# Stepwise mutation of an antibody Fv against a Bacteroidota HPt domain-containing protein

The target was an HPt domain-containing protein from Bacteroidota.

Target sequence: MIDRETFSMTYDNFDKEVVVEIIDIFIAEYADRMAAIKKAIDERNFDGLNKCSHSLKGVVANFYDDTTHHLARQLEMKGKEEVIDGAEEIFLDLKAAAGSLLEELKDLRVQYV

Starting Fv, numbered sequentially along each chain: VH: QVQLQQSGADLVRPGASVKLSCTASGFTIADYAMHWVKQRPEQGLEWIGRILLDKGDTKYAPKFQDKATLTADTSSNTAYLQLSSLTSEDTAVYYCGRNGNFDSWGQGTTLTVSS VL: DIVMTQSQKLMSTSVGDRVSITCKASQIVELLLAWYQQKPGQSPKPLIYLKSKRFTGVPDRFTGSGSGTDFTLTINNVQSDDLADYFCLQGLGLPLTFGAGTKLELK

Predicted complex (target, then binder):
């Protein structure tokens, strides 16, 4: 869930077109990001899991969604520590949280068009 | 074409106040965030604060909360930075800028506080 | 406050070289990172926003890259006109904060 007050404090400082561009980048990349993390888990690709989760964590920080950020960090640490146990359960939670983030961003996007 | 024209250099005594101006052309300041920064050779660039006129919202960096006051006048398309209780630490170049990514900068105003 | 660190204060180069100037944030910034060029006695000139996008009129030889906390401004085929100070800005958290700058000078 996005901290909407903090989101506005940051993005009301920018041209609306810039804000839409940032949101559209995430929307366009969402499916590929989720698939890459799932594939890394299924293949026990710890380096891939670490790198894909780290990248998602960074992008999500720009949207002030602590829940999605925390879940991405948990999978990042699974990859770094080379521990697959529990990773699929965390991924299911991440997919739900990131899906809600995606829908919140689509809703916020309307305010900047 | 977007331009920000700042007021000229100023020499003031300690304890006084000063009001620096930044006049926009090519856009309406009420539609944009207007920012101010302070530049000194040894301390680099320091963000002072910004004003959002359409929301009536002003934010300051903590170290400038009791030093700076940001205002604006939509009829003259001008943003203002007022600095109070001047000391030698306020000697600097002051810039105005547009938006959080500073896509336009004023030419700078040199303020000298002589002791 | 988000601290922006430019570890190199001064870099020496030659015309035609490729130079990389780095900026590190004390916490994740990811996208809201900009770069500016400043020559003595002049106001800063916008170069890069959103870590990698050039402002209008900026030559293609200026590129920005990075992720998370680590960002790089790369100048390819350095020209004598590129000798200046370069600094980064994060726009994610208030107060907005700048790197201390990297001076690029001719060998």

All structures and binding effects described here were inferred by computation, not observed in experiments.

## Step 1

Light-chain K53N replaced a CDR-L2 lysine that lay against target Glu21 in a salt bridge. The variant came out behind the starting design in the prediction. Asn53 made only a hydrogen bond to Glu21, suggesting that the positive charge mattered.

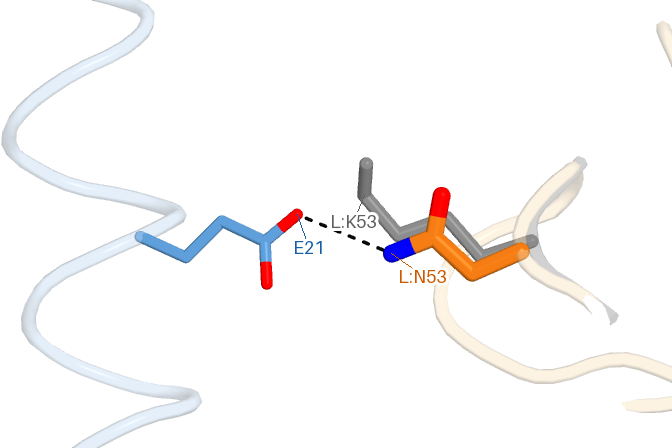
Light-chain K53N is shown with target Glu21 (old side chain gray, new side chain orange, target blue). Each close-up shows one of several predicted models, with close polar atoms joined by dashes; a bond that most other predictions lack is treated as absent in the text.

## Step 2

Light-chain L92Q and L94A altered CDR-L3. Leu92 had rested on target Tyr64 and made backbone hydrogen bonds to target Thr10 and Tyr64, while Leu94 had no steady contact. Predicted affinity fell sharply, and no reliable binding mode emerged. Lost hydrophobic packing was a possible cause, but the mutations were not separated.

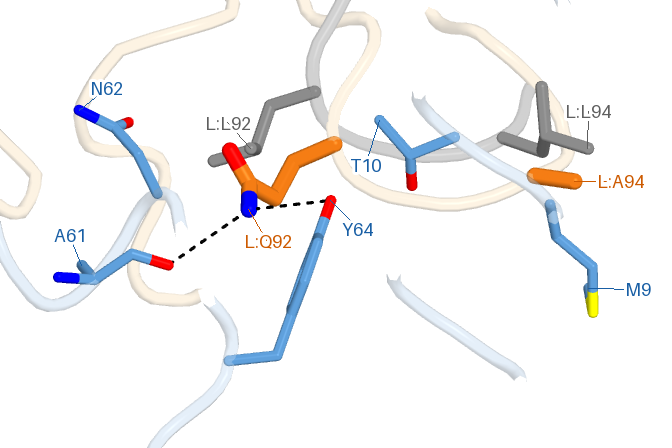
Light-chain L92Q and L94A are shown with target Thr10, Asn62 and Tyr64.

## Step 3

Light-chain E30D shortened a CDR-L1 residue touching target Gly58 and Val59, and light-chain K53R changed the salt-bridge partner of target Glu21. Expected affinity barely moved, so the starting design remained the current lead. Both replacements kept their predecessors' charges and contacts, which probably explained the tolerance.

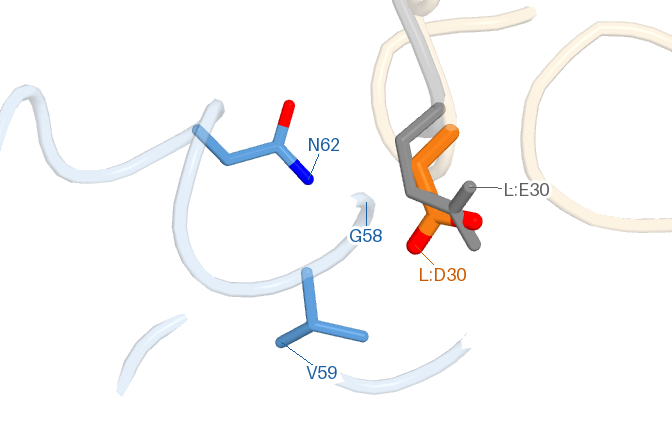
Light-chain E30D is shown with target Gly58, Val59 and Asn62.

## Step 4

Light-chain E30D, beside target Gly58 and Val59, was paired with light-chain L92K, at the contact with target Tyr64. The pair came out far behind in the prediction and could not be placed reliably. Since Asp30 had been tolerated before, lysine's charge at a packing site was the likelier cause.

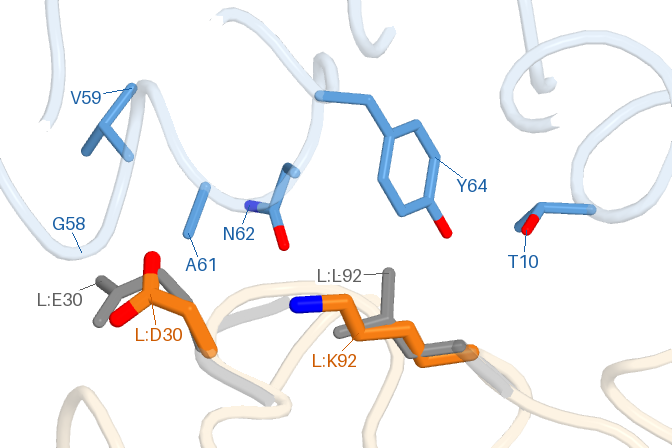
Light-chain L92K and E30D are shown with target Gly58, Val59 and Tyr64.

## Step 5

Light-chain G91S and L92R replaced a glycine that grazed target Thr10 and Phe14 and the leucine on target Tyr64. The combination was expected to reduce affinity. Ser91 met Phe14, while Arg92 packed against Tyr64 and hydrogen-bonded to it and to the backbone of target Ala61. These gains may not have offset the loss of Leu92's backbone hydrogen bonds.

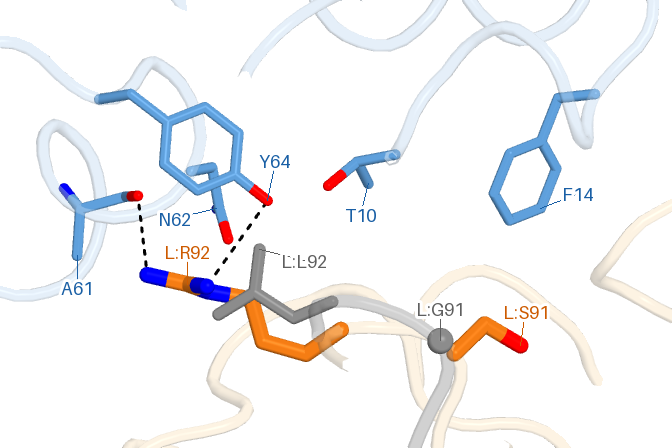
Light-chain L92R and G91S are shown with target Phe14, Ala61 and Tyr64.

## Step 6

Heavy-chain L52I changed a CDR-H2 contact with target Asp12, and light-chain L92M changed the leucine on target Tyr64. This variant came out far ahead in the prediction and became the current lead. Ile52 still touched Asp12, while Met92 retained leucine's interactions and also reached target Asn62. Heavy-chain Asn99 gained contact with target Phe14, as did light-chain Glu30 with Asn62. Flexible, uncharged methionine may have fitted this surface better, although neither mutation was tested alone.

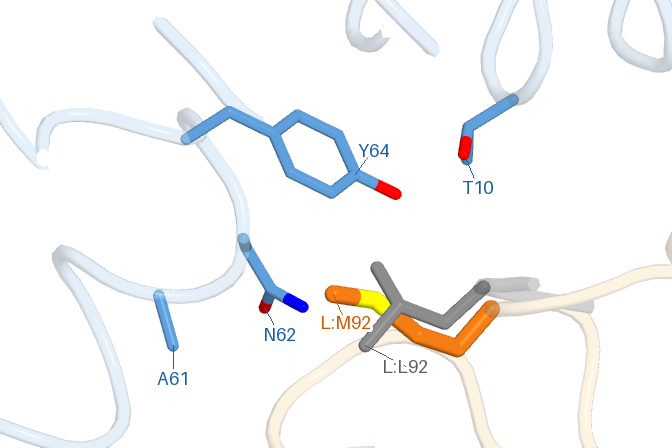
Light-chain L92M is shown with target Thr10, Asn62 and Tyr64.

## Step 7

Heavy-chain R50M removed an arginine hydrogen-bonded to target Asn13, and light-chain L31T replaced a leucine whose backbone bonded to target Asn62. Together they were expected to reduce affinity greatly, and the complex lacked a dependable orientation. Methionine cannot reproduce arginine's hydrogen bond, though Thr31 may also have contributed.

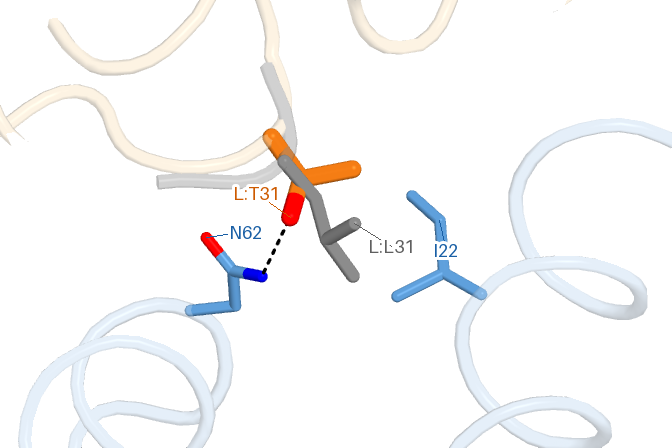
Light-chain L31T is shown with target Ile22 and Asn62.

## Step 8

Light-chain E30D was tested alone, with Glu30 now touching target Gly58, Val59 and Asn62. The mutation was expected to enhance affinity and was carried forward. Asp30 stayed on Gly58 and Val59 but left Asn62. These contacts did not explain the gain.

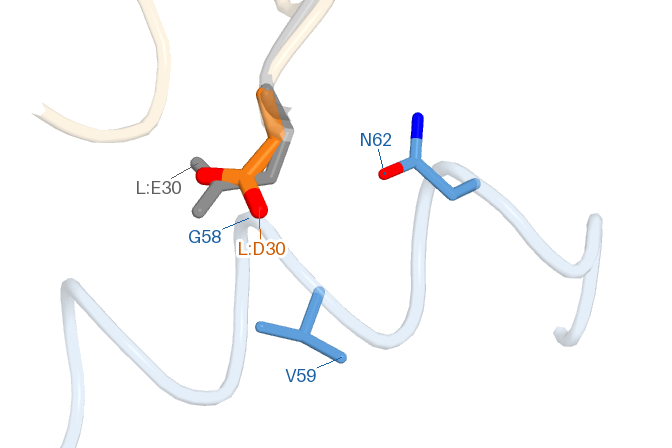
Light-chain E30D is shown with target Gly58, Val59 and Asn62.

## Step 9

Light-chain Y49D replaced a framework tyrosine that touched and hydrogen-bonded to target Glu21, and light-chain L50K replaced a leucine lying on target Glu21 and Ile22. The prediction put the variant far behind the current lead, without a trustworthy complex. Asp49 may have repelled Glu21, and Lys50 may have suited nonpolar Ile22 poorly.

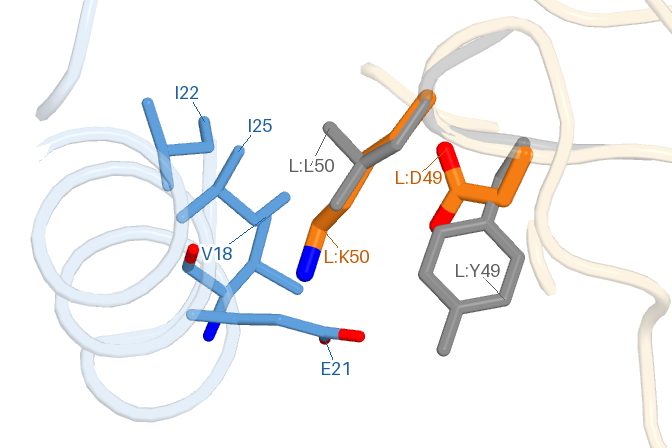
Light-chain L50K and Y49D, overlaid on the earlier design's pose, are shown with target Glu21 and Ile22.

## Step 10

Light-chain D30F and M92L replaced the aspartate on target Gly58 and Val59 and the methionine on target Asn62 and Tyr64. Predicted affinity declined. Phe30 packed broadly, including against target Ile22, Phe26 and Phe63, but Leu92 lost Tyr64, and heavy-chain Tyr32 lost target Asp15. The added hydrophobic contact apparently did not compensate.

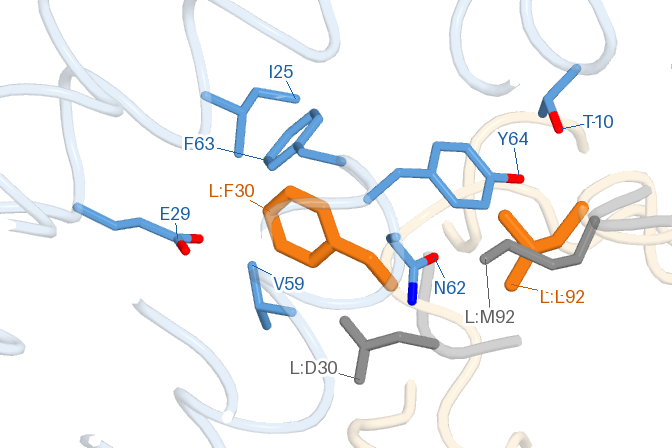
Light-chain D30F and M92L are shown with target Val59, Asn62, Phe63 and Tyr64.

## Step 11

Heavy-chain K55R altered a salt bridge to target Asp12, while light-chain M92Y altered the packing on target Asn62 and Tyr64. A large loss of affinity was predicted, and the binding geometry was uncertain. The rigid tyrosine ring seemed more suspect than the charge-preserving arginine, but neither was isolated.

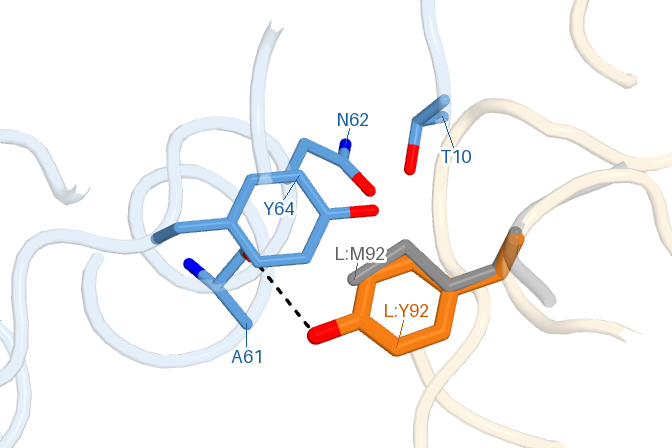
Light-chain M92Y is shown with target Thr10, Asn62 and Tyr64.

## Step 12

Heavy-chain G100A added a methyl group to a CDR-H3 glycine bonded backbone to backbone with target Asn13. It came out about level in the prediction and was not retained. Ala100 kept that hydrogen bond and touched target Asn13 and Phe14, suggesting room for a methyl group but little benefit.

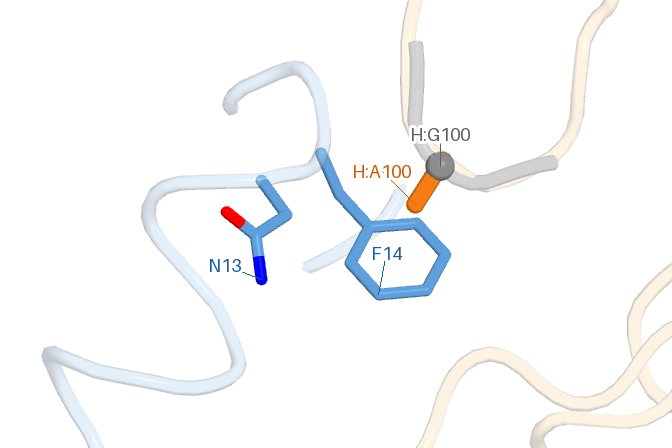
Heavy-chain G100A is shown with target Asn13 and Phe14.

## Step 13

Heavy-chain Y32H and I52V changed residues resting on target Asp15 and Asp12, respectively. The pair came out ahead in the prediction and became the current lead. His32 kept its packing and added a hydrogen bond to Asp15, Val52 only grazed Asp12, and heavy-chain His35 bonded to the backbone of target Asn13. The new hydrogen bonds plausibly outweighed some lost packing on target Phe14 and Gly58, though neither mutation could be credited individually.

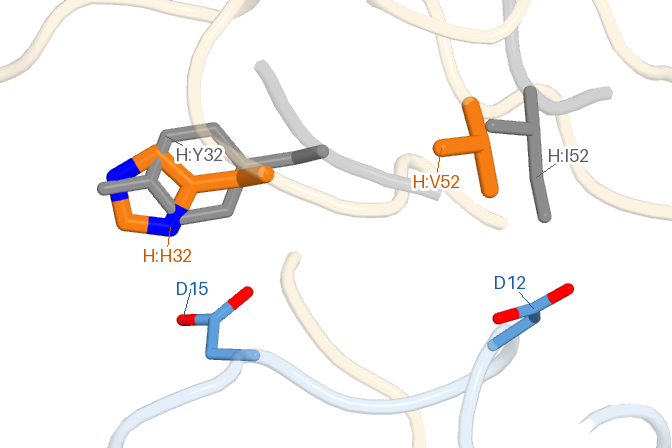
Heavy-chain Y32H and I52V are shown with target Asp12 and Asp15.

## Step 14

Heavy-chain H35Q and R50N replaced residues that both hydrogen-bonded to target Asn13. Predicted affinity was essentially unchanged, and the current lead stood. Gln35 and Asn50 each still bonded to Asn13, implying that hydrogen bonding mattered more here than positive charge.

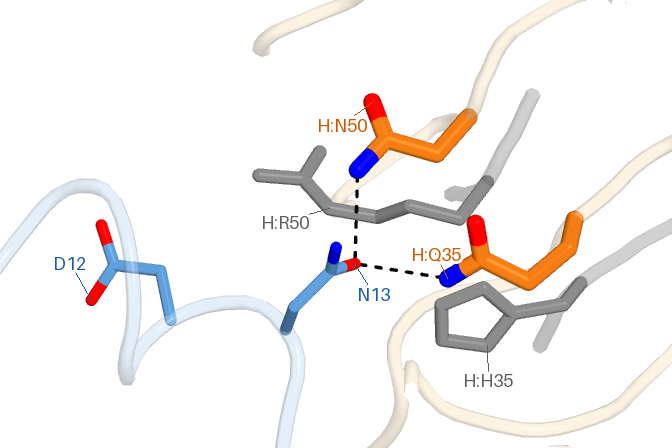
Heavy-chain R50N and H35Q are shown with target Asp12 and Asn13.

## Step 15

Light-chain M92R, on its own, replaced the methionine on target Asn62 and Tyr64. It was expected to reduce affinity. Arg92 hydrogen-bonded to Tyr64 and the backbone of target Ala61 but no longer touched Asn62, which also lost its bond to the light-chain Val29 backbone. Close contact with Asn62 may have been worth more than arginine's polar interactions.

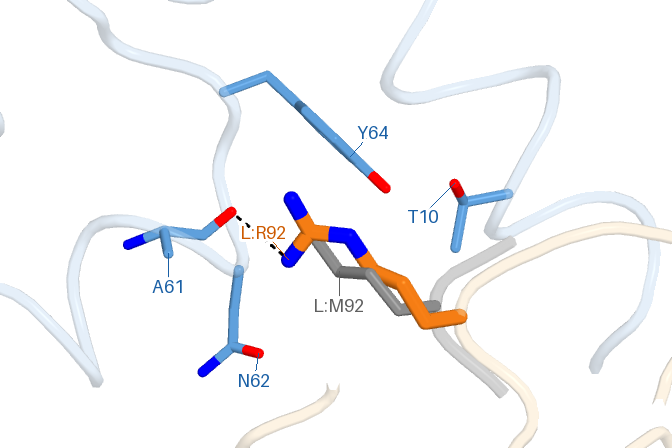
Light-chain M92R is shown with target Ala61, Asn62 and Tyr64.

## Step 16

Light-chain K53R and M92L changed the lysine on target Glu21 and Ile25 and the methionine on target Asn62 and Tyr64. In the prediction, the variant came out behind the current lead. Arg53 preserved the packing and salt bridge, whereas Leu92 only brushed the target, making the loss of methionine the likelier cause.

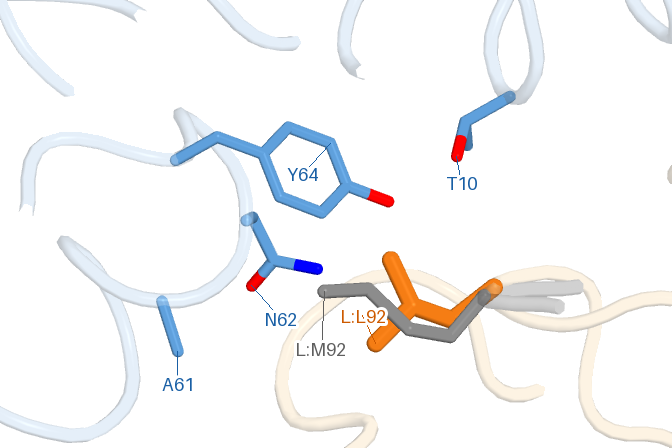
Light-chain M92L is shown with target Thr10, Asn62 and Tyr64.

## Final design and interface preferences

The best design came from step 13 and was far ahead of the start in the prediction. It carried heavy-chain Y32H and L52V and light-chain E30D and L92M.

Final Fv: VH: QVQLQQSGADLVRPGASVKLSCTASGFTIADHAMHWVKQRPEQGLEWIGRIVLDKGDTKYAPKFQDKATLTADTSSNTAYLQLSSLTSEDTAVYYCGRNGNFDSWGQGTTLTVSS VL: DIVMTQSQKLMSTSVGDRVSITCKASQIVDLLLAWYQQKPGQSPKPLIYLKSKRFTGVPDRFTGSGSGTDFTLTINNVQSDDLADYFCLQGMGLPLTFGAGTKLELK

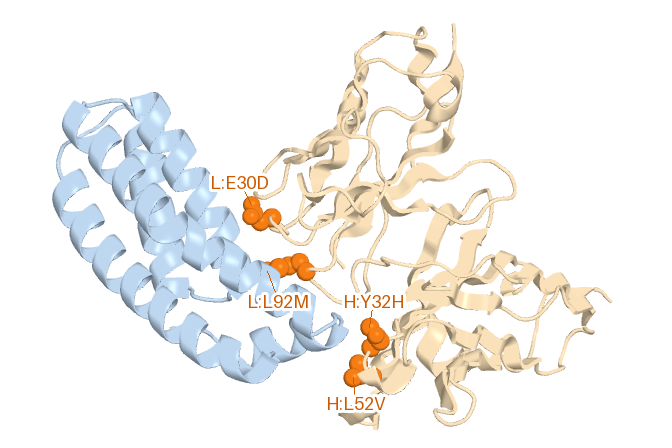
The final complex is shown with the target pale blue, the binder pale orange and side chains differing from the start as orange spheres.

In the heavy chain, the predictions favored polar partners for target Asp12 through Asp15: His32 for Asp15, Lys55 for Asp12, and hydrogen-bonding side chains at positions 35 and 50 for Asn13, supported by the backbone of a small residue at 100.

In the light chain, they favored flexible, nonpolar Met92 against target Asn62 and Tyr64, and short Asp30 beside target Gly58. Target Glu21 was matched by Tyr49 and a positive residue at 53, while Leu32 covered target Tyr11 and Phe14, and Leu50 covered target Ile22.

The predictions disfavored arginine at light-chain 92 and neutral asparagine at light-chain 53. Paired mutations also argued, less directly, against other polar or aromatic residues at light-chain 92, a bulky ring at light-chain 30, charges at light-chain 49 and 50, and a nonpolar residue at heavy-chain 50.